The target is the cytotoxic translational repressor of a toxin-antitoxin stability system from Methanosarcinales.

Target sequence: MSYDVLIERNAIREIKKFPKHDIQRIKETLKKLPDFPTGLDVKKLAGTRNIYRVRAGDYRILVELEINTLKVFSVIHRKQAYK

Starting nanobody, numbered sequentially along the chain: QVQLVESGGGSVQAGGSLRLSCAASGSISSLEVMGWFRQAPGKEREGVAALWVDVGATYYADSVKGRFTVSLDNAKNTVYLQMNSLKPEDTALYYCAATDSDDPFGYDAGDYYYWGQGTQVTVSA

Folding the sequences together gives this model.
């Protein structure tokens, strides 16, 4: 079963700010999301029912898993964890 | 160069459905994002829905989520906008837009390089 991938406005705005070579890496990871979690570095976020982090190099793609949909709601750099 | 031609606009009663089509031609293999914008009289053009061609991911404005679906038929090089549960507020001139930029884009009109002529959608109460 594959997932429909929906990208929220906030995630698009975050991605647009990154250097172009990082955007390309993020896009390569996004292309794999329909087959989630196969071939992905995935971690479920503690304290949530359905929120996951997918690693894309130095970035983290935050997704909400629904019945047939992965909703990408944020993409952040790993260093943002101490802000 | 890329050319975009919209069709499928028309008049419908509230609660009805319409399907817009946008046929793309020219150097279309380089397109990164295709999307739909709309402009009502006296208002600014606003993003409605977009599809990242390479990624296959979609975006929708909050006002149309759950009612509108964007899709792509690669064999026909045509992007569609299925509009269900239409409301009078959806009345507008609808434009197909596309960009071949490497950057991901969503709903900001300034990020799109190619535009169609527009197709009118009118929803009566």
């Amino acid at each position: 079963m594959s997932y429909d991938v929906l990208i929220e406005r906030n995630a698009i705005r975050e991605i647009k700010k990154f250097p172009k070579h990082d955007i390309q890496r993020i896009k390569e990871t996004l292309k794999k999301l329909p087959d989630f979690p196969t071939g992905l570095d995935v971690k479920k976020l503690a304290g949530t029912r359905n929120i996951y982090r997918v690693r894309a190099g130095d970035y983290r793609i935050l997704v909400e898993l629904e019945i047939n949909t992965l909703k990408v709601f944020s993409v952040i750099h790993r260093k943002q964890a101490y802000k | 160069q890329v050319q975009l031609v919209e069709s499928g606009g028309g008049s419908v009663q509230a609660g009805g459905s319409l399907r817009l089509s946008c046929a793309a031609s020219g150097s279309i293999s380089s397109l990164e994002v295709m999307g739909w914008f709309r402009q009502a009289p006296g208002k600014e053009r606003e993003g409605v829905a977009a599809l990242w061609v390479d990624v296959g991911a979609t975006y929708y404005a909050d006002s149309v989520k759950g009612r509108f679906t964007v899709s792509l038929d690669n064999a026909k090089n045509t992007v569609y906008l299925q509009m269900n549960s239409l409301k009078p507020e959806d009345t507008a001139l609808y434009y197909c837009a596309a960009t071949d930029s490497d950057d991901p884009f969503g709903y900001d009109a300034g990020d799109y390089y190619y535009w169609g002529q527009g197709t009118q959608v009118t929803v009566s109460a």

Every complex described here is a computed model, and every binding outcome is a prediction drawn from those models rather than a measurement.

The first change, T58G, falls in the binder's CDR2, where Thr58 makes backbone-to-backbone hydrogen bonds with Val5 and Ile7 in a strand of the target. With T58G, the binder may well bind the target less avidly. The model yields no reliable placement for this variant. Glycine can still make backbone hydrogen bonds, but it is flexible, and a β-branched side chain probably helps keep this segment extended for strand pairing. The starting design remains the template.

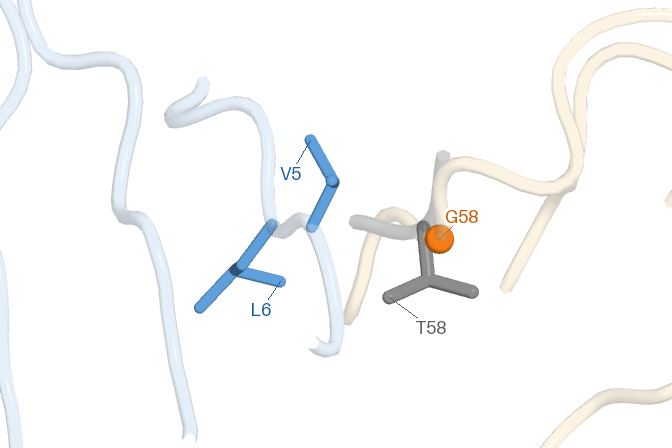
Close-up of T58G beside target Val5 and Leu6, with the old side chain in gray, the new one in orange and target residues in blue. Here and below, any dashes link polar atoms that lie close in one sampled model; the text counts only contacts that most of the models share.

D111Q replaces a CDR3 aspartate that forms a salt bridge with the target's Lys16. Modeling D111Q suggests poorer binding to the target, and the complex has no dependable geometry. Glutamine can accept a hydrogen bond from lysine but cannot balance its charge, which is the likely cost. Asp111 stays.

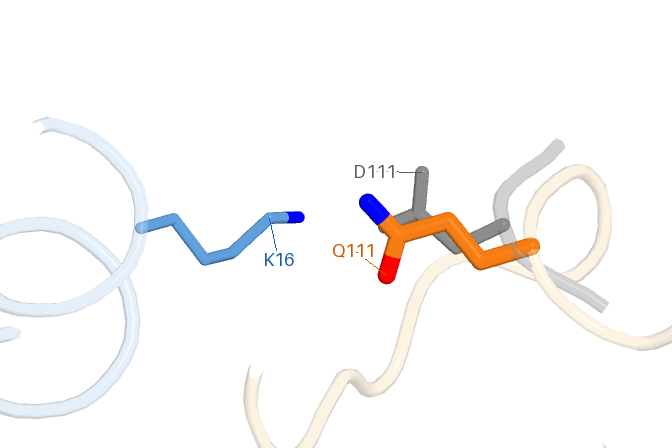
Close-up of D111Q with target Lys16.

Here D103E and Y107L are examined together in CDR3. Asp103 has no stable contact with the target, while Tyr107 lies against the target's Arg9 and hydrogen-bonds to it. Predicted binding is diminished, and the binder's position becomes uncertain. Leucine gives up the hydrogen bond and glutamate lengthens an acidic side chain, but their effects cannot be separated. Neither change is kept.

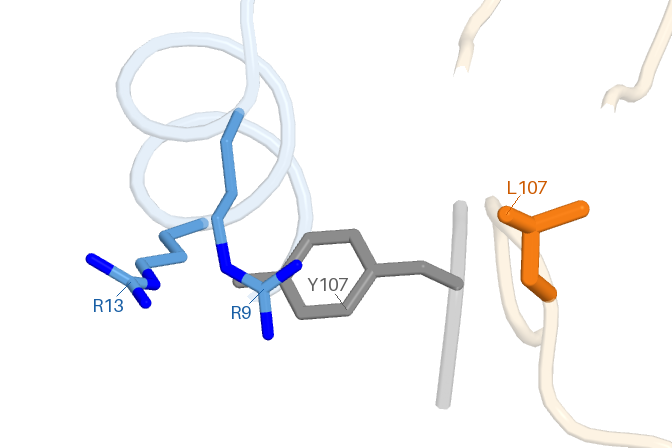
Close-up of Y107L with target Arg9 and Arg13.

The next variant combines W52F in CDR2 with S101D in CDR3. Trp52 rests on the target's Ile12, and Ser101 makes no lasting contact. For this variant, the predicted affinity improves. Phe52 reaches both Ile7 and Ile12 of the target, while Asp101 stays out of contact. Elsewhere, the binder's Asp54 now lies against target Lys27 and forms a salt bridge with it, and its Tyr107 gains contact with target Lys16. The smaller ring may let CDR2 settle closer to the hydrophobic surface, although neither change is tested alone. Both enter the template.

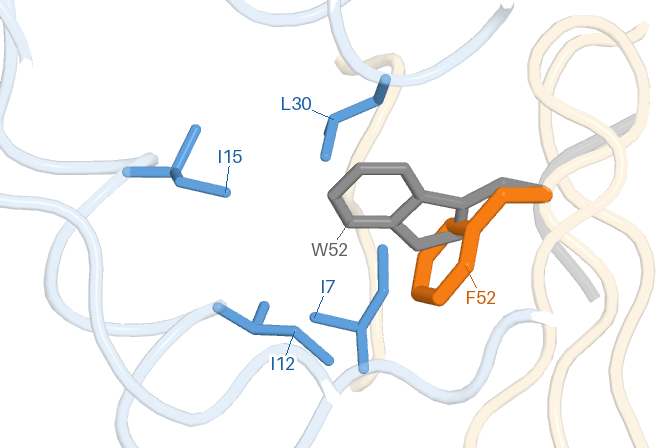
Close-up of W52F with target Ile7, Ile12, Ile15 and Leu30.

F105H alters a CDR3 ring that nestles among the target's Ile7, Ile15, Ile23 and Leu30. With F105H, the binder is expected to bind less avidly. His105 only grazes target Ile12, and the interface rearranges. The binder's Asp102 gains a backbone hydrogen bond to target Lys27, Pro104 meets target Ile15, and Asp108 pairs with target Lys16, while the newly gained Asp54 and Tyr107 contacts disappear. A polar imidazole is probably a poor fit for this aliphatic patch. The template keeps Phe105.

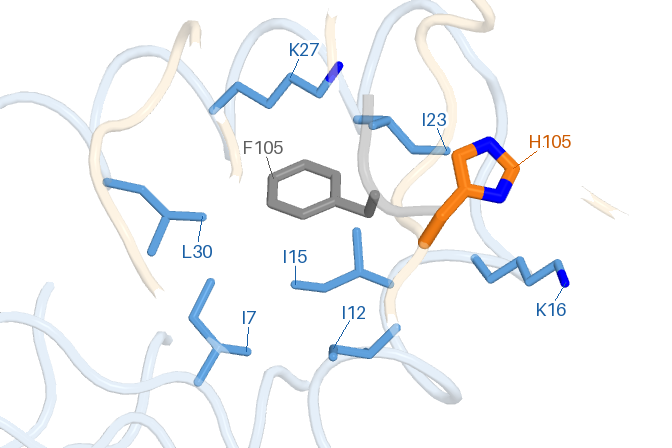
Close-up of F105H with target Ile7, Ile12, Ile15, Lys16, Ile23, Lys27 and Leu30.

D108E lengthens a CDR3 side chain that only brushes the target's Arg9. Modeling D108E suggests better binding. Glu108 keeps the negative charge but holds no consistent contact with the target, so the contacts do not explain the gain. The change is carried forward.

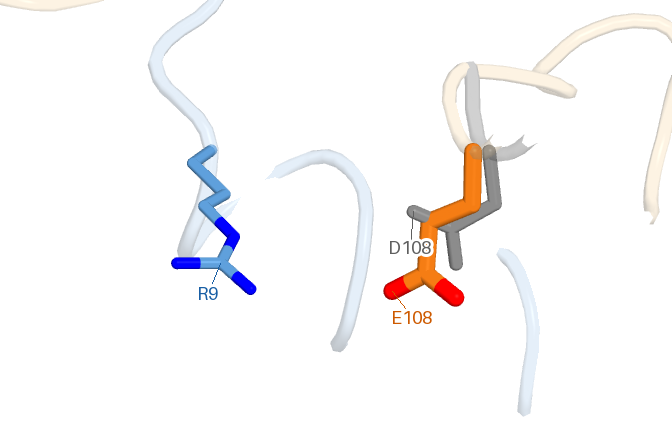
Close-up of D108E with target Arg9.

Here A57T is examined, at a CDR2 position where alanine sits against the target's Val5 and Ile7. Predicted binding is greatly diminished, with no trustworthy arrangement of the two proteins. The alanine methyl probably fills a tight space next to the paired backbones, where a branched, partly polar threonine would push them apart. Ala57 stays.

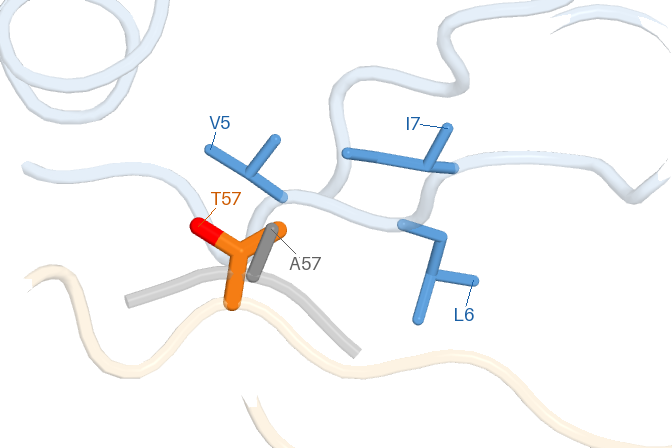
Close-up of A57T, laid onto the template's pose, with target Val5, Leu6 and Ile7.

D54Q and V55W change neighboring CDR2 residues. Asp54 lies along the target's Lys27 and forms salt bridges with Lys27 and Lys31, and Val55 touches target Lys27 and Leu30. For this variant, the computed affinity declines sharply, and the binder cannot be placed with confidence. The pair removes a charge and adds a bulky indole against a target helix. Crowding is a plausible cause, but neither change is isolated, and both are dropped.

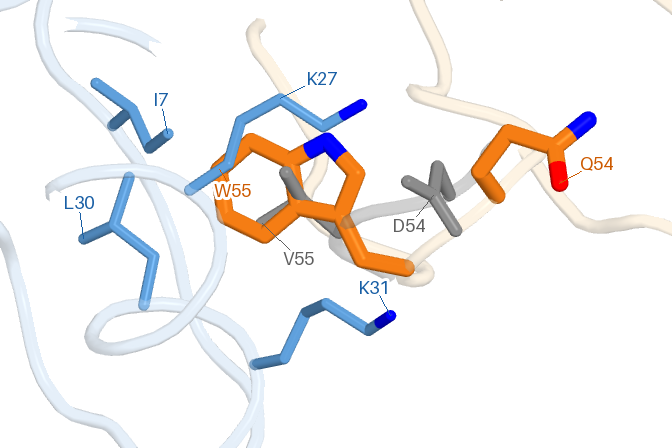
Close-up of V55W and D54Q, laid onto the template's pose, with target Ile7, Lys27, Leu30 and Lys31.

D103L and Y107R come together in CDR3. In the current template, Asp103 forms a salt bridge with the target's Lys16, and Tyr107 lies across target Arg9, Ile12 and Lys16. With these changes, the binder may well bind far less avidly. No reliable complex emerges. Removing an acid and adding an arginine beside two basic target residues could create repulsion, though the share of each change is unknown. The template is unchanged.

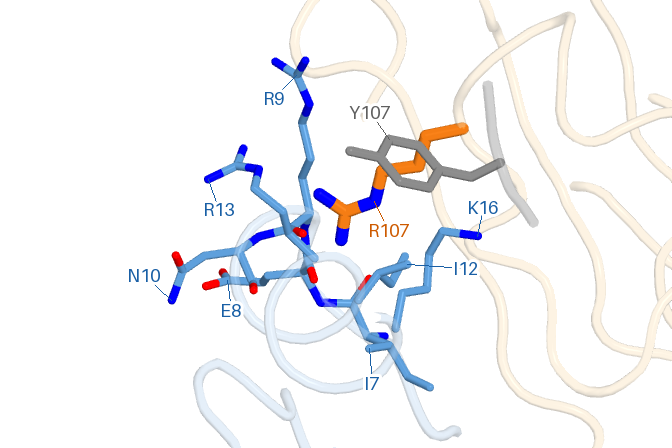
Close-up of Y107R, laid onto the template's pose, with target Ile7, Glu8, Arg9, Asn10, Ile12, Arg13 and Lys16.

P104S replaces a CDR3 proline that leans on the target's Ile23 and Lys27. Modeling P104S suggests essentially unchanged binding. Ser104 has no persistent contact, and the binder's Asp103 loses its salt bridge with target Lys16. In exchange, the binder's Asp102 makes backbone hydrogen bonds to target Gln24 and Lys27, and its Val55 reaches target Lys31. The gains and losses appear to cancel, and the template retains Pro104.

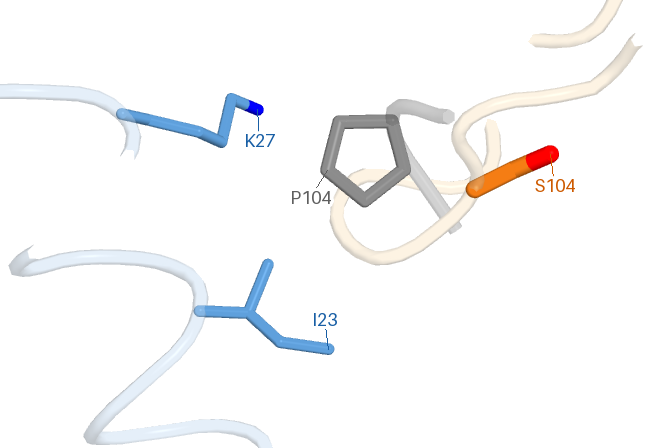
Close-up of P104S with target Ile23 and Lys27.

Here Y107V is examined alone, replacing the ring that spans the target's Arg9, Ile12 and Lys16. Predicted binding is enhanced. Val107 touches only target Ile12, and the binder's neighboring Glu108 now forms a salt bridge with target Arg9. A compact side chain may preserve the hydrophobic contact while leaving room for that ion pair. The earlier leucine at this position came with a second change and before Glu108 was present, so it is not a direct comparison. Y107V joins the template.

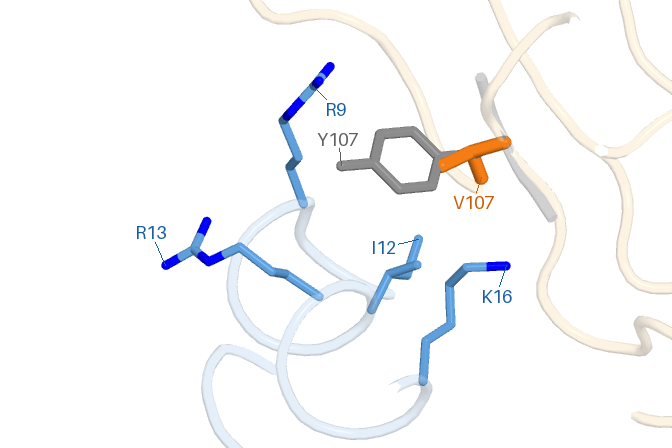
Close-up of Y107V with target Arg9, Ile12, Arg13 and Lys16.

V55N changes the CDR2 valine that now rests on the target's Lys27, Leu30 and Lys31. For the V55N variant, the predicted affinity declines steeply, and the binding geometry is unresolved. Asparagine is close to valine in size, so polarity is the likelier problem: Leu30 and the hydrocarbon stems of the lysines present a largely nonpolar surface. Val55 stays.

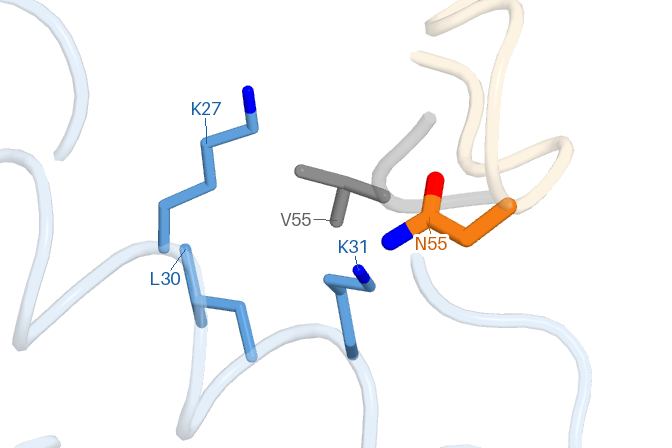
Close-up of V55N, laid onto the template's pose, with target Lys27, Leu30 and Lys31.

F52R and D54P are both in CDR2. Phe52 covers the target's Ile7 and Ile12, while Asp54 lies against target Lys27 and Lys31 and pairs with both charges. With this pair, the binder is expected to bind much less avidly. The model finds no dependable way to seat it. Arginine brings a charge to a hydrophobic patch, and proline removes an acid while constraining the backbone. Either could be responsible, and neither is kept.

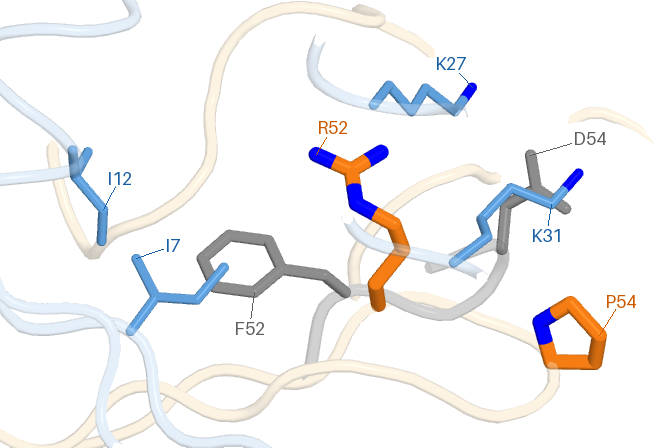
Close-up of D54P and F52R, laid onto the template's pose, with target Ile7, Ile12, Lys27 and Lys31.

F105H is next applied to the current template, where Phe105 contacts the target's Ile7, Ile15, Ile23, Lys27 and Leu30. Modeling it here suggests far poorer binding. His105 again only skims target Ile12. The binder's Pro104 gains contact with target Ile15 and Ile23, and its Val107 with target Arg9, but Asp54 lets go of target Lys27 and Asp103 of target Lys16. A loss in two backgrounds supports the view that Phe105 is a hydrophobic anchor, and it is retained.

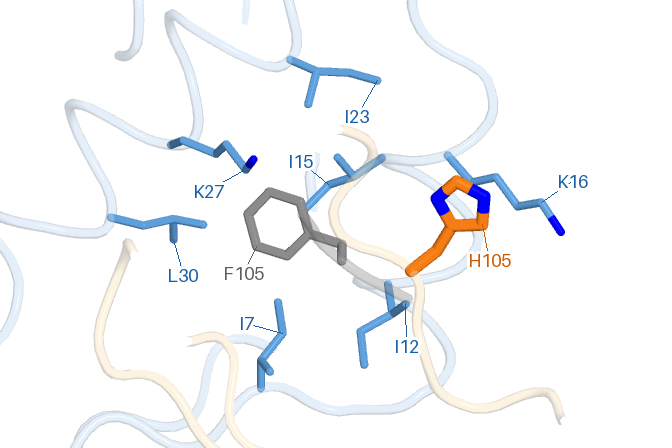
Close-up of F105H in the updated template, with target Ile7, Ile12, Ile15, Lys16, Ile23, Lys27 and Leu30.

Here D103R is examined, reversing the charge of a CDR3 residue that forms a salt bridge with the target's Lys16. Predicted binding is largely unaffected. Arg103 makes no regular contact with the target. The bridge seems dispensable, perhaps because the binder's Asp111 also pairs with Lys16. This hints, without proof, that Y107R was the more costly half of the earlier D103L and Y107R variant. The template keeps Asp103.

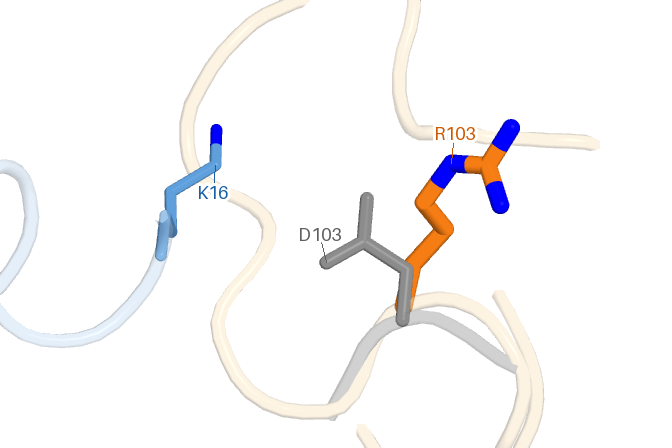
Close-up of D103R with target Lys16.

Y112F removes the hydroxyl from a CDR3 tyrosine that has no sustained contact with the target. For the Y112F variant, the computed affinity holds steady. Phe112 is likewise out of contact, as expected for a conservative change away from the interface. It is not adopted.

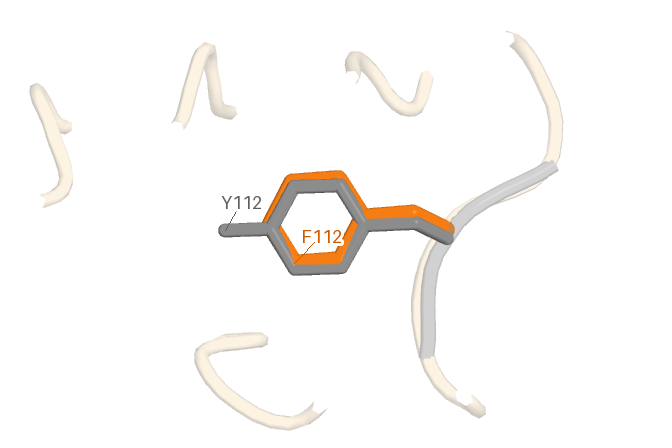
Close-up of Y112F, with no target residue near enough to be drawn.

D54S and T58V are combined in CDR2. Asp54 lies against the target's Lys27 and Lys31 and forms salt bridges with both, and Thr58 pairs its backbone with target Val5 and Ile7. With these changes, the binder may well bind about as before. Ser54 only brushes the lysines, while Val58 keeps the backbone hydrogen bonds and adds contact with target Leu6. Either the salt bridges contribute little or the new contact offsets their loss. Valine's retention of the strand pairing fits the idea that β-branching suits position 58. The template stays as it is.

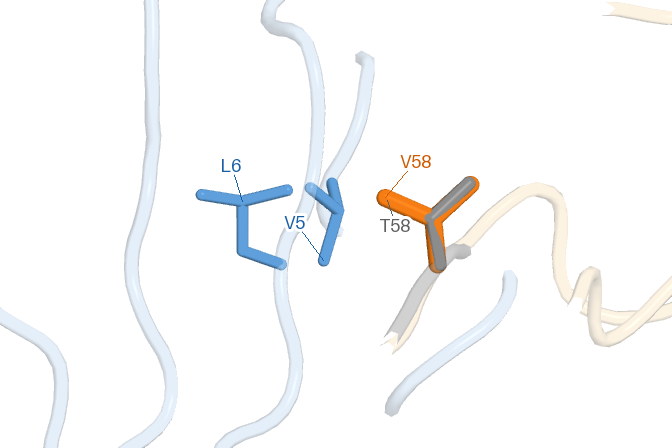
Close-up of T58V with target Val5 and Leu6.

The best design overall carries W52F, S101D, Y107V and D108E. It is predicted to bind far better than the starting nanobody, and its interface is modeled with confidence.

Final sequence: QVQLVESGGGSVQAGGSLRLSCAASGSISSLEVMGWFRQAPGKEREGVAALFVDVGATYYADSVKGRFTVSLDNAKNTVYLQMNSLKPEDTALYYCAATDDDDPFGVEAGDYYYWGQGTQVTVSA

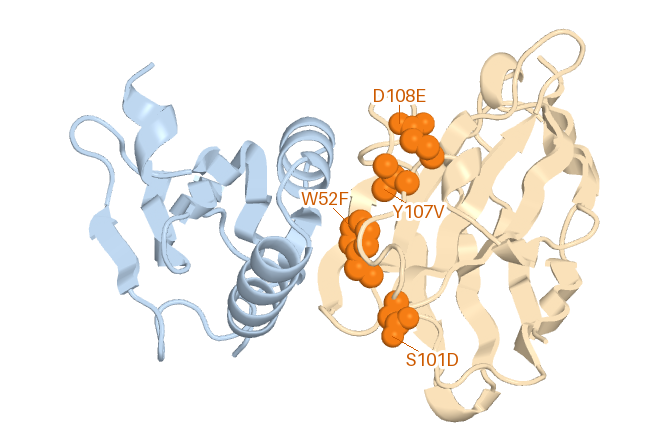
The whole final complex, with the target in pale blue, the binder in pale orange and the side chains that differ from the start as orange spheres.

The predictions favor a binder that pairs CDR2 with the target strand at Val5 and Ile7 and covers the adjoining hydrophobic surface. On the binder, that means a β-branched residue at 58, a small alanine at 57 and a compact nonpolar valine at 55. Phe105 fills the patch around target Ile7, Ile15, Ile23 and Leu30, while Phe52 and Val107 cover target Ile12. The binder's Tyr59 adds contact with target Arg9 and Ile12, and its Tyr60 with target Leu6, though neither is varied here.

Around that core, the models favor acidic binder residues facing the target's basic ones: Asp111 at Lys16, Glu108 at Arg9, and Glu32 and Asp54 at Lys27, with Asp54 also reaching Lys31. The binder's Lys65 supplies the opposite pairing with target Glu8. These charges are not equally important, since neutralizing Asp111 is predicted to be costly, whereas Asp103 tolerates reversal and Asp54 can become serine alongside T58V. Binder positions 104 and 112 also show some latitude.

The predictions argue against glycine at binder position 58, added bulk at 57, and polar residues at 55 or 105. Tryptophan at 55, proline at 54 and arginine at 52 or 107 are also suspect, though each appears only alongside a second change.